# Fitting a minibinder to a plant SNARE

A phenylalanine is the landmark of this site on Novel plant SNARE 13 isoform X4, from Pentapetalae. Our 81-residue helical minibinder starts with methionines and leucines gathered around its ring. The structures here are computer models, and every binding effect is predicted from them, not measured.

Target, possibly one domain of the protein: MATSLQMSPQVEQILGEIRDNFRFLANGFQRLDKIKDSNRQSKQLEELKDKMVECKRLIKEFDREIKDEEGKNPPEVNKQLNDEKQSMIECAGSKARQGAAR

Starting binder: DFDRVMDEYFRGLEEARRAARAPDSGSEAARRYRRILIRKMRRFLYRMMWYLFARDPRADPARLEEVSGVSARSLRAALEA

The predicted pose of the binder on its target:
Amino acid sequence: MATSLQMSPQVEQILGEIRDNFRFLANGFQRLDKIKDSNRQSKQLEELKDKMVECKRLIKEFDREIKDEEGKNPPEVNKQLNDEKQSMIECAGSKARQGAAR
Amino acid sequence: DFDRVMDEYFRGLEEARRAARAPDSGSEAARRYRRILIRKMRRFLYRMMWYLFARDPRADPARLEEVSGVSARSLRAALEA
């Protein structure tokens, strides 16, 4: 219950799979930088594409589960959570743009 | 909208795959095309990471780095590109 912020076991498993996919993709792109052979590069791109498709499906599933969780909350609670999250996103986005600003 | 962005991106990837059937996959043009494709795929990966962070009500910046395996600096650079 308190660590009820611990999502359902299903959601936690989906997040774990997404994390594994992200790690696979990040590592895969690093390997692509070192591959000079066209055939091997193309094979690697196909593998990465397959993982991105899988990742897309997992994120859609995650999004559906989050929508279900939001449906359990009063609308005011969801609004408050969204406001807090938007603030964190805006802060993170500002940091992402600081390198370009003077 | 996430679904629209995802569908558009995978459509672009499919077009890239068809273009990779070009007669000279080892040419400079083919290599440039692949580099552009790789850059687009990396950018999309980072957009998926950001989307997950935005949708997870319990996520924070430290969790984003943990889930992605990508530093905030690298993510910032990719989003700005």

That ring is the target's Phe22. The binder's second helix covers it, while the first runs past the target's Met52 and Lys56. Each step makes replacements in the binder and is compared with the template, the best design so far.

## Step 1: methionine in place of Phe2, asparagine in place of Arg17, arginine in place of Ala54

Phe2 rests on target Ile59, Arg17 pairs with target Glu46 but sits near Lys49, and Ala54 grazes target Lys85 and Ile89. Predicted binding is on par with that of the template, which stays. Met2 finds no steady partner and Asn17 drops the salt bridge, while Arg54 and binder Pro61 settle against target Ile89 and Ala92, respectively. Losses and gains may cancel.

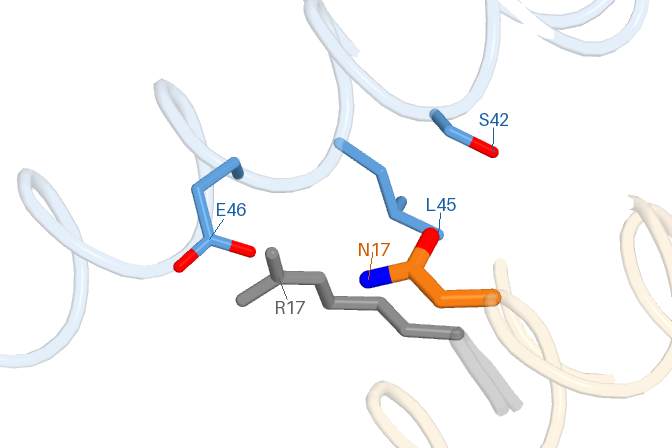
Asparagine (orange) in place of Arg17 (gray) near target Ser42, Leu45 and Glu46 (blue), with the old binder overlaid on the new pose. Dashes in these pictures mark polar contacts in a single prediction; the discussion ignores those that don't recur across predictions.

## Step 2: glutamate in place of Asp3, glutamine in place of Phe10

Asp3 forms a salt bridge with target Lys60, and Phe10 covers target Met52, Val53 and Lys56. The pair is predicted to reduce affinity and is dropped. The variant cannot be placed reliably, so its contacts are unknown. I suspect the glutamine, a polar substitute for a ring on a largely greasy patch.

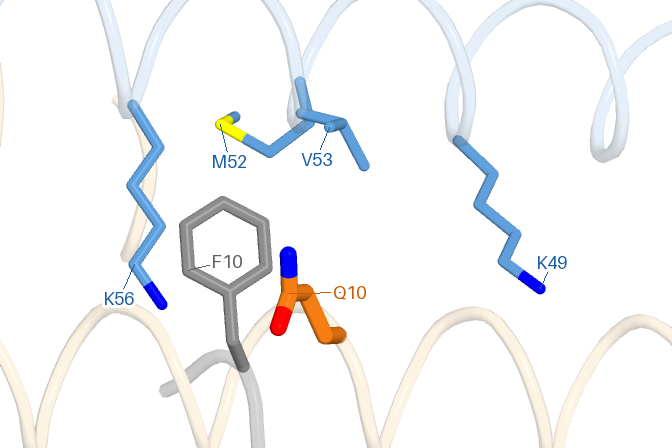
Glutamine in place of Phe10, with target Lys49, Met52, Val53 and Lys56.

## Step 3: arginine in place of Ala59, leucine in place of Val67, lysine in place of Arg76

Ala59 brushes target Lys85 and Met88, Val67 brushes Arg19 and Phe22, and Arg76 lies along target Lys95 and Ala96, hydrogen-bonding to the Lys95 backbone. This variant is expected to be about as effective a binder, so the template stands. Arg59 reaches target Leu15 and Leu67 leans on Arg19, but Lys76 loses the hydrogen bond, probably an even trade.

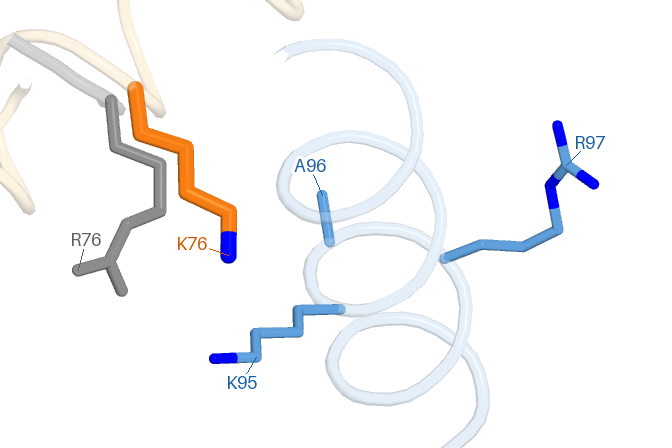
Lysine in place of Arg76, with target Lys95, Ala96 and Arg97.

## Step 4: histidine in place of Met48, phenylalanine in place of Ala59

Met48 nestles among target Phe22, Cys55 and Ile59, whereas binder Ala59 only skims the target. Modelled binding is far worse than the template's, and we discard both. No trustworthy pose emerges. A rigid, polar imidazole seems ill suited to methionine's nonpolar niche, though the new phenylalanine could also contribute.

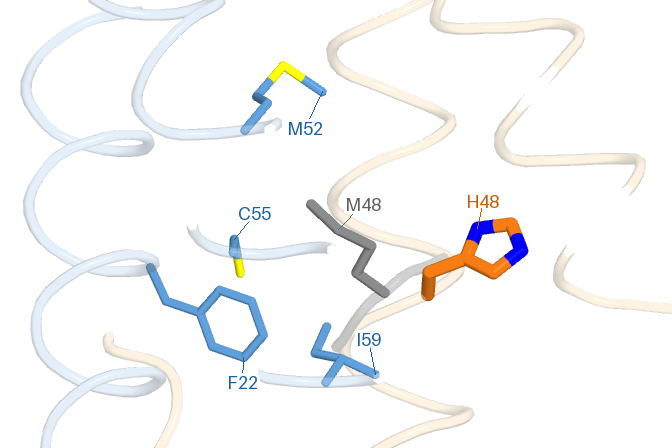
Histidine in place of Met48, overlaid on the earlier pose, with target Phe22, Met52, Cys55 and Ile59.

## Step 5: leucine in place of Asp3, aspartate in place of Glu14, isoleucine in place of Leu52

Asp3 pairs with target Lys60, Glu14 hardly reaches target Lys49, and Leu52 contacts target Leu15, Ile18, Phe22 and Phe62. The prediction is enhanced affinity, making this the new template. Leu3 lies against target Lys60 and Asp63, and binder Asp7 takes over the Lys60 salt bridge. Asp14 pairs with Lys49, and Ile52 exchanges target Leu15 for Ile59. Better charge pairing and packing could both contribute.

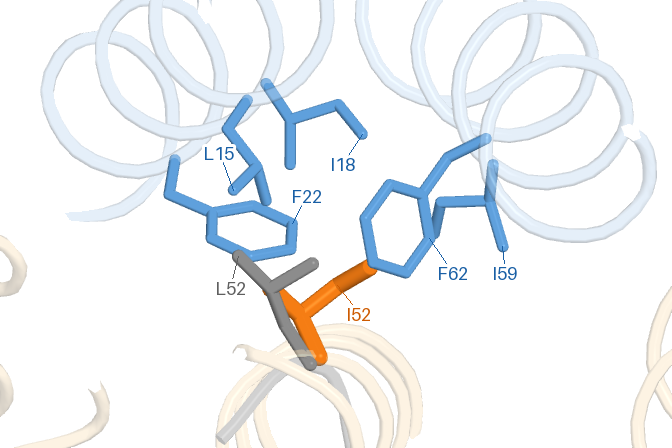
Isoleucine in place of Leu52, with target Leu15, Ile18, Phe22, Ile59 and Phe62.

## Step 6: valine in place of Met41, alanine in place of Leu45, glutamate in place of Val67

Met41 stretches across target Phe29, Leu45, Leu48, Lys49 and Met52. Binder Leu45 touches target Phe22, Leu25 and Phe29, and Val67 grazes target Arg23. The variant is predicted to be a stronger binder and becomes the template.

The pose shifts. Val41 keeps Phe29 and Met52, Ala45 keeps Phe22 and Leu25, and binder Leu13 gains target Leu45. Glu67 forms a salt bridge with target Arg19 and a backbone hydrogen bond with Arg23. Smaller side chains may let the helix seat better, but we cannot separate that from the new charge pair.

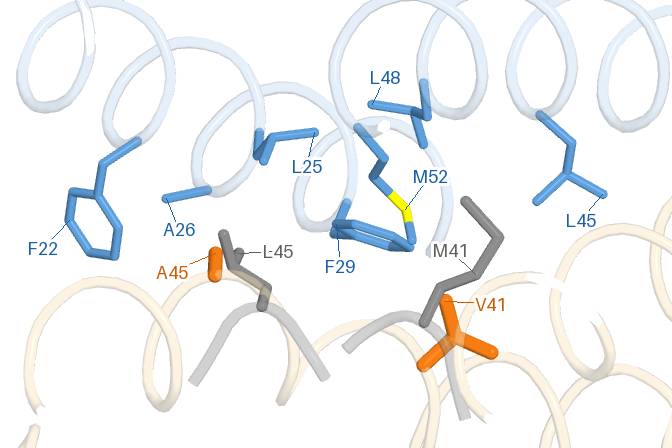
Valine in place of Met41 and alanine in place of Leu45, with target Phe22, Leu25, Phe29 and Met52 among their neighbours.

## Step 7: glutamine in place of Leu13, phenylalanine in place of Ala16, glutamate in place of Ala54

Leu13 rests on target Leu45, Lys49 and Met52, Ala16 skims that same leucine, and Ala54 meets target Ile89. Computed binding is worse than the template's, so none is kept. Gln13 only brushes Lys49, and binder Asp14 loses its salt bridge there. Phe16 and Glu54 add no partners. The lost leucine packing is a plausible cause.

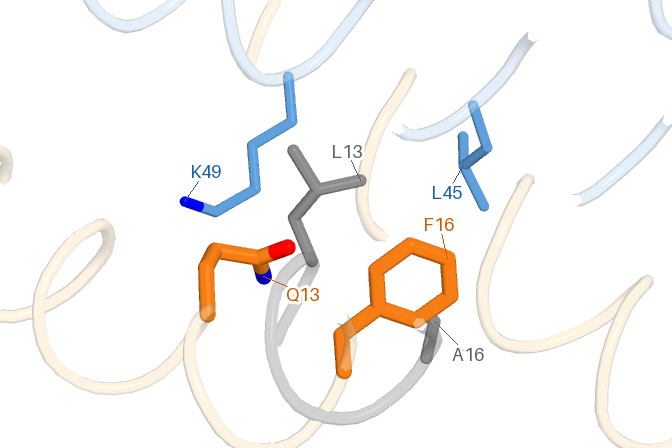
Glutamine in place of Leu13 and phenylalanine in place of Ala16 near target Leu45 and Lys49, with the old binder overlaid on the new pose.

## Step 8: threonine in place of Ser68, aspartate in place of Glu80

Ser68 lightly touches target Phe22 and Arg23, and Glu80 has no steady partner. The pair is predicted to enhance affinity and is carried forward. Thr68 now sits against Phe22, while Asp80 remains off the interface. Threonine's extra methyl group is the likelier explanation, although it is not tested alone.

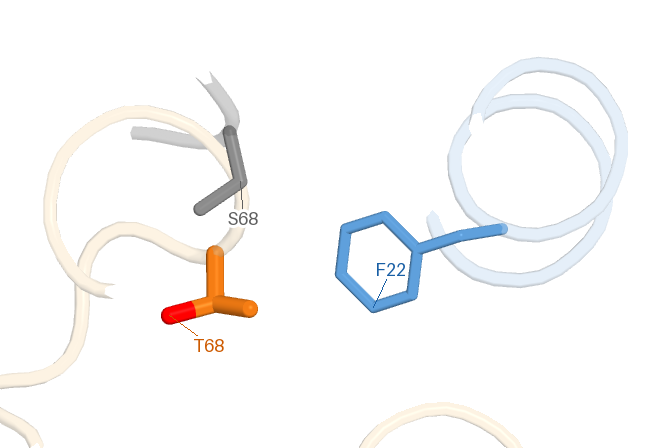
Threonine in place of Ser68 beside target Phe22, with the old binder overlaid on the new pose.

## Step 9: proline in place of Ser25, glycine in place of Arg63

Ser25, in a loop, hydrogen-bonds to target Ser38, and Arg63 sits near the like charge of target Arg19. We get a far weaker predicted binder and keep the template. Pro25 touches Ser38 without the bond, and Gly63 has no steady contact. The pose shifts, pulling binder Phe44 off target Leu25 and Cys55. Proline may reshape the loop, and glycine may loosen the third helix, outweighing any relief from repulsion.

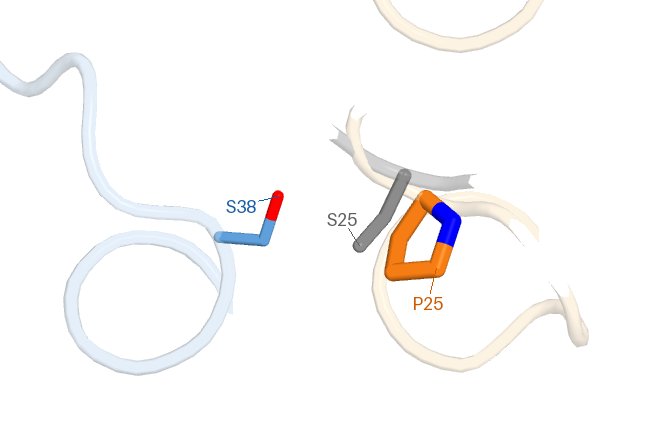
Proline in place of Ser25, with target Ser38.

## Step 10: methionine in place of Val41, lysine in place of Arg42

Val41 touches target Phe29 and Met52, and Arg42 lies on Phe29 while pairing with target Asp33. Predicted binding falls far below the template's, and both are dropped. Lys42 preserves arginine's contacts, and Met41 regains its broad reach. Yet the pose shifts, and binder Leu13 and Arg17 leave target Leu45. Methionine may touch more while seating the binder less well.

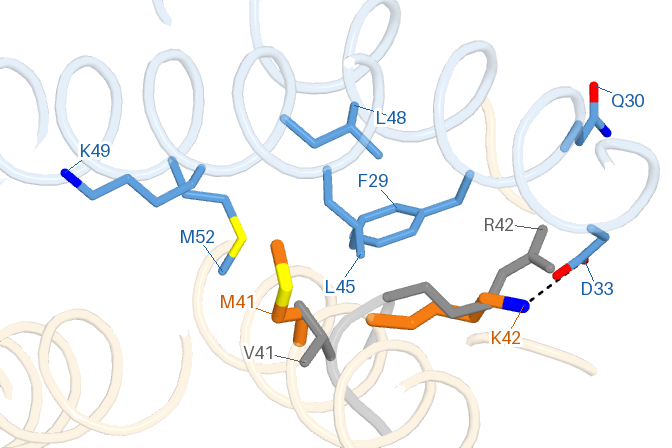
Methionine in place of Val41 and lysine in place of Arg42, with target Phe29, Asp33, Leu45 and Met52 among their neighbours.

## Step 11: methionine in place of Val41, arginine in place of Thr68

Val41 sits on target Phe29 and Met52, and Thr68 on target Phe22. The computed effect is a large loss of affinity, so the template stays. Met41 again accompanies a shifted pose, with the same losses at target Leu45. Arg68 gives up Phe22 and brings positive charge near target Arg19, probably a further penalty.

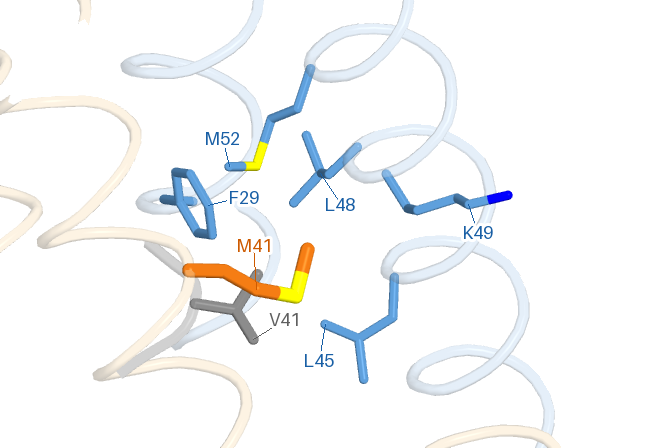
Methionine in place of Val41, with target Phe29, Leu45, Leu48, Lys49 and Met52.

## Step 12: methionine in place of Phe10, threonine in place of Ile38, tyrosine in place of Ala54

Phe10 covers target Met52, Val53 and Lys56. Ile38 contacts target Phe29, Leu32 and Leu45, and Ala54 grazes target Lys85 and Ile89. This is modelled as a much weaker binder and set aside. Met10 trades Lys56 for target Lys49, Thr38 loses Leu45, and Tyr54 makes only glancing contacts. Binder Phe44 also leaves target Leu25 and Cys55, suggesting that nonpolar packing suffers broadly.

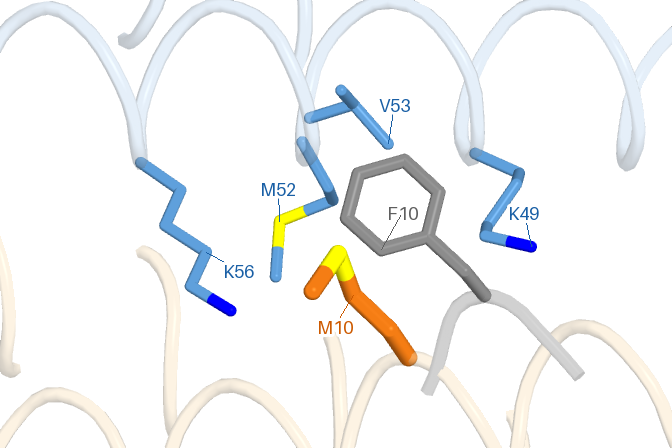
Methionine in place of Phe10, with target Lys49, Met52, Val53 and Lys56.

## Step 13: glutamate in place of Arg34, tyrosine in place of Ile52, valine in place of Arg58

Arg34 hydrogen-bonds to target Gln41, Ile52 lies against target Ile18 and Phe62, and Arg58 touches target Met7 and pairs with Glu12. Binding is predicted to be far worse than the template's, and nothing is kept. The pose is too uncertain to read. Tyrosine may be too bulky here, and valine cannot form Arg58's salt bridge.

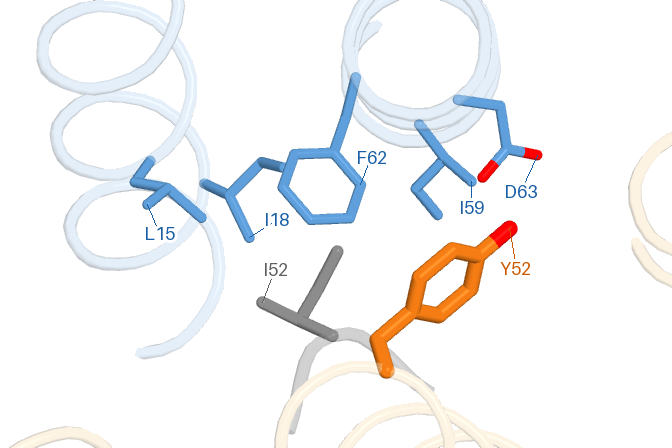
Tyrosine in place of Ile52, overlaid on the earlier pose, with target Leu15, Ile18, Ile59, Phe62 and Asp63.

## Step 14: arginine in place of Tyr9, glutamate in place of Arg17, aspartate in place of Arg73

Tyr9 brushes target Met52, Arg17 lies on target Leu45 and Glu46 near Lys49, and Arg73 shares a backbone hydrogen bond with target Ala92. Predicted affinity drops sharply, leaving the template unchanged. In the shifted pose, neither Arg9 nor Asp73 has a steady partner. Glu17 pairs with Lys49 but approaches Glu46, so the charge reversal seems to exchange one repulsion for another.

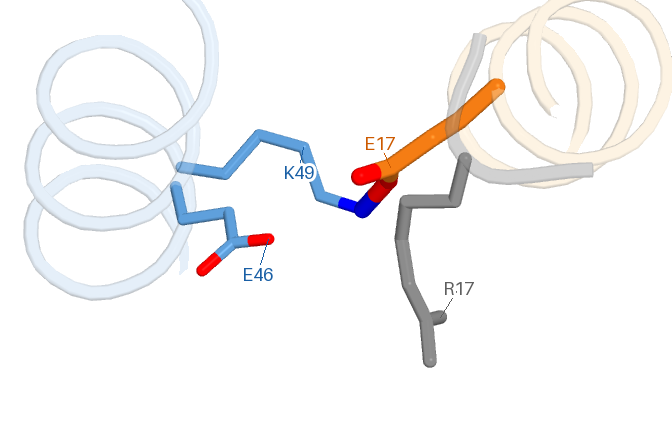
Glutamate in place of Arg17 near target Glu46 and Lys49, with the old binder overlaid on the new pose.

## Step 15: glutamate in place of Arg17, methionine in place of Val41, valine in place of Tyr46

Arg17 rests on target Leu45 and Glu46, Val41 on target Phe29 and Met52, and Tyr46 on target Phe22. The variant is expected to be a far weaker binder and is discarded. Glu17 makes only slight contact, Val46 loses Phe22, and Met41 spreads out as the pose shifts again. That recurring pattern casts suspicion on the methionine, though it never comes alone.

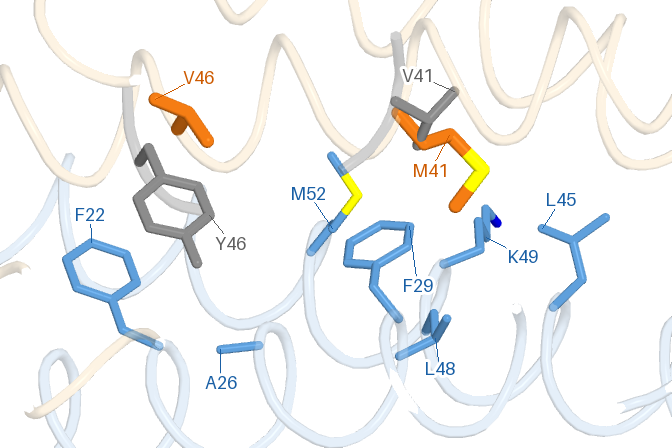
Methionine in place of Val41 and valine in place of Tyr46, with target Phe22, Phe29, Leu45 and Met52 among their neighbours.

## Step 16: leucine in place of Phe44, valine in place of Glu67, aspartate in place of Arg73

Phe44 contacts target Leu25, Met52 and Cys55, Glu67 pairs with target Arg19, and Arg73 bonds to target Ala92 through the backbone. Modelled binding is worse than that of the template, which we retain. Leu44 and Asp73 lack steady contacts, and Val67 touches Arg19 without a salt bridge. Any of these losses could matter.

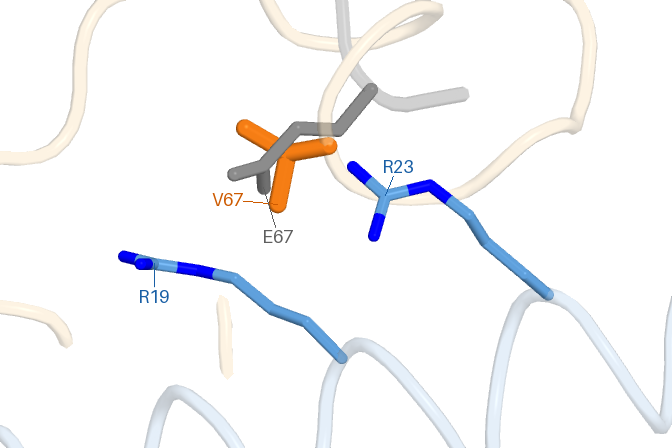
Valine in place of Glu67, with target Arg19 and Arg23.

## What this target wants

The best design comes from step 8 and is predicted to bind far better than the start, with a confidently modelled interface. It carries Leu3, Asp14, Val41, Ala45, Ile52, Glu67, Thr68 and Asp80.

Final binder: DFLRVMDEYFRGLDEARRAARAPDSGSEAARRYRRILIRKVRRFAYRMMWYIFARDPRADPARLEEETGVSARSLRAALDA

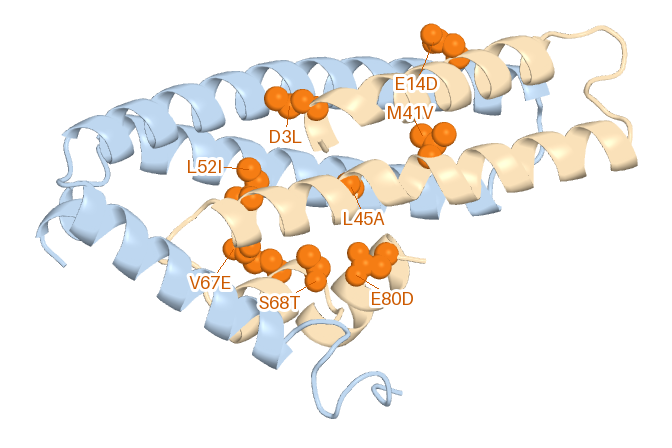
The final complex, target pale blue and binder pale orange, with side chains that differ from the start as orange spheres.

The predictions favor nonpolar cover over the target's Phe22, Leu25, Phe29, Met52 and Ile59, with side chains of the right size. On the binder, that means aromatic rings at 10, 44 and 46, aliphatic chains at 13, 38, 48 and 52, compact valine and alanine at 41 and 45, and threonine at 68. Around this core they favor complementary charges: binder Asp7, Asp14 and Glu67 face target Lys56, Lys49 and Arg19, while binder Arg42, Arg55 and Arg58 face target Asp33, Asp63 and Glu12.

They argue against polar replacements at binder positions 10, 13, 38 and 48, a return to methionine at 41, tyrosine at 52, arginine at 68, and proline at 25 together with glycine at 63. Because every step combines replacements, these position-by-position preferences remain inferences.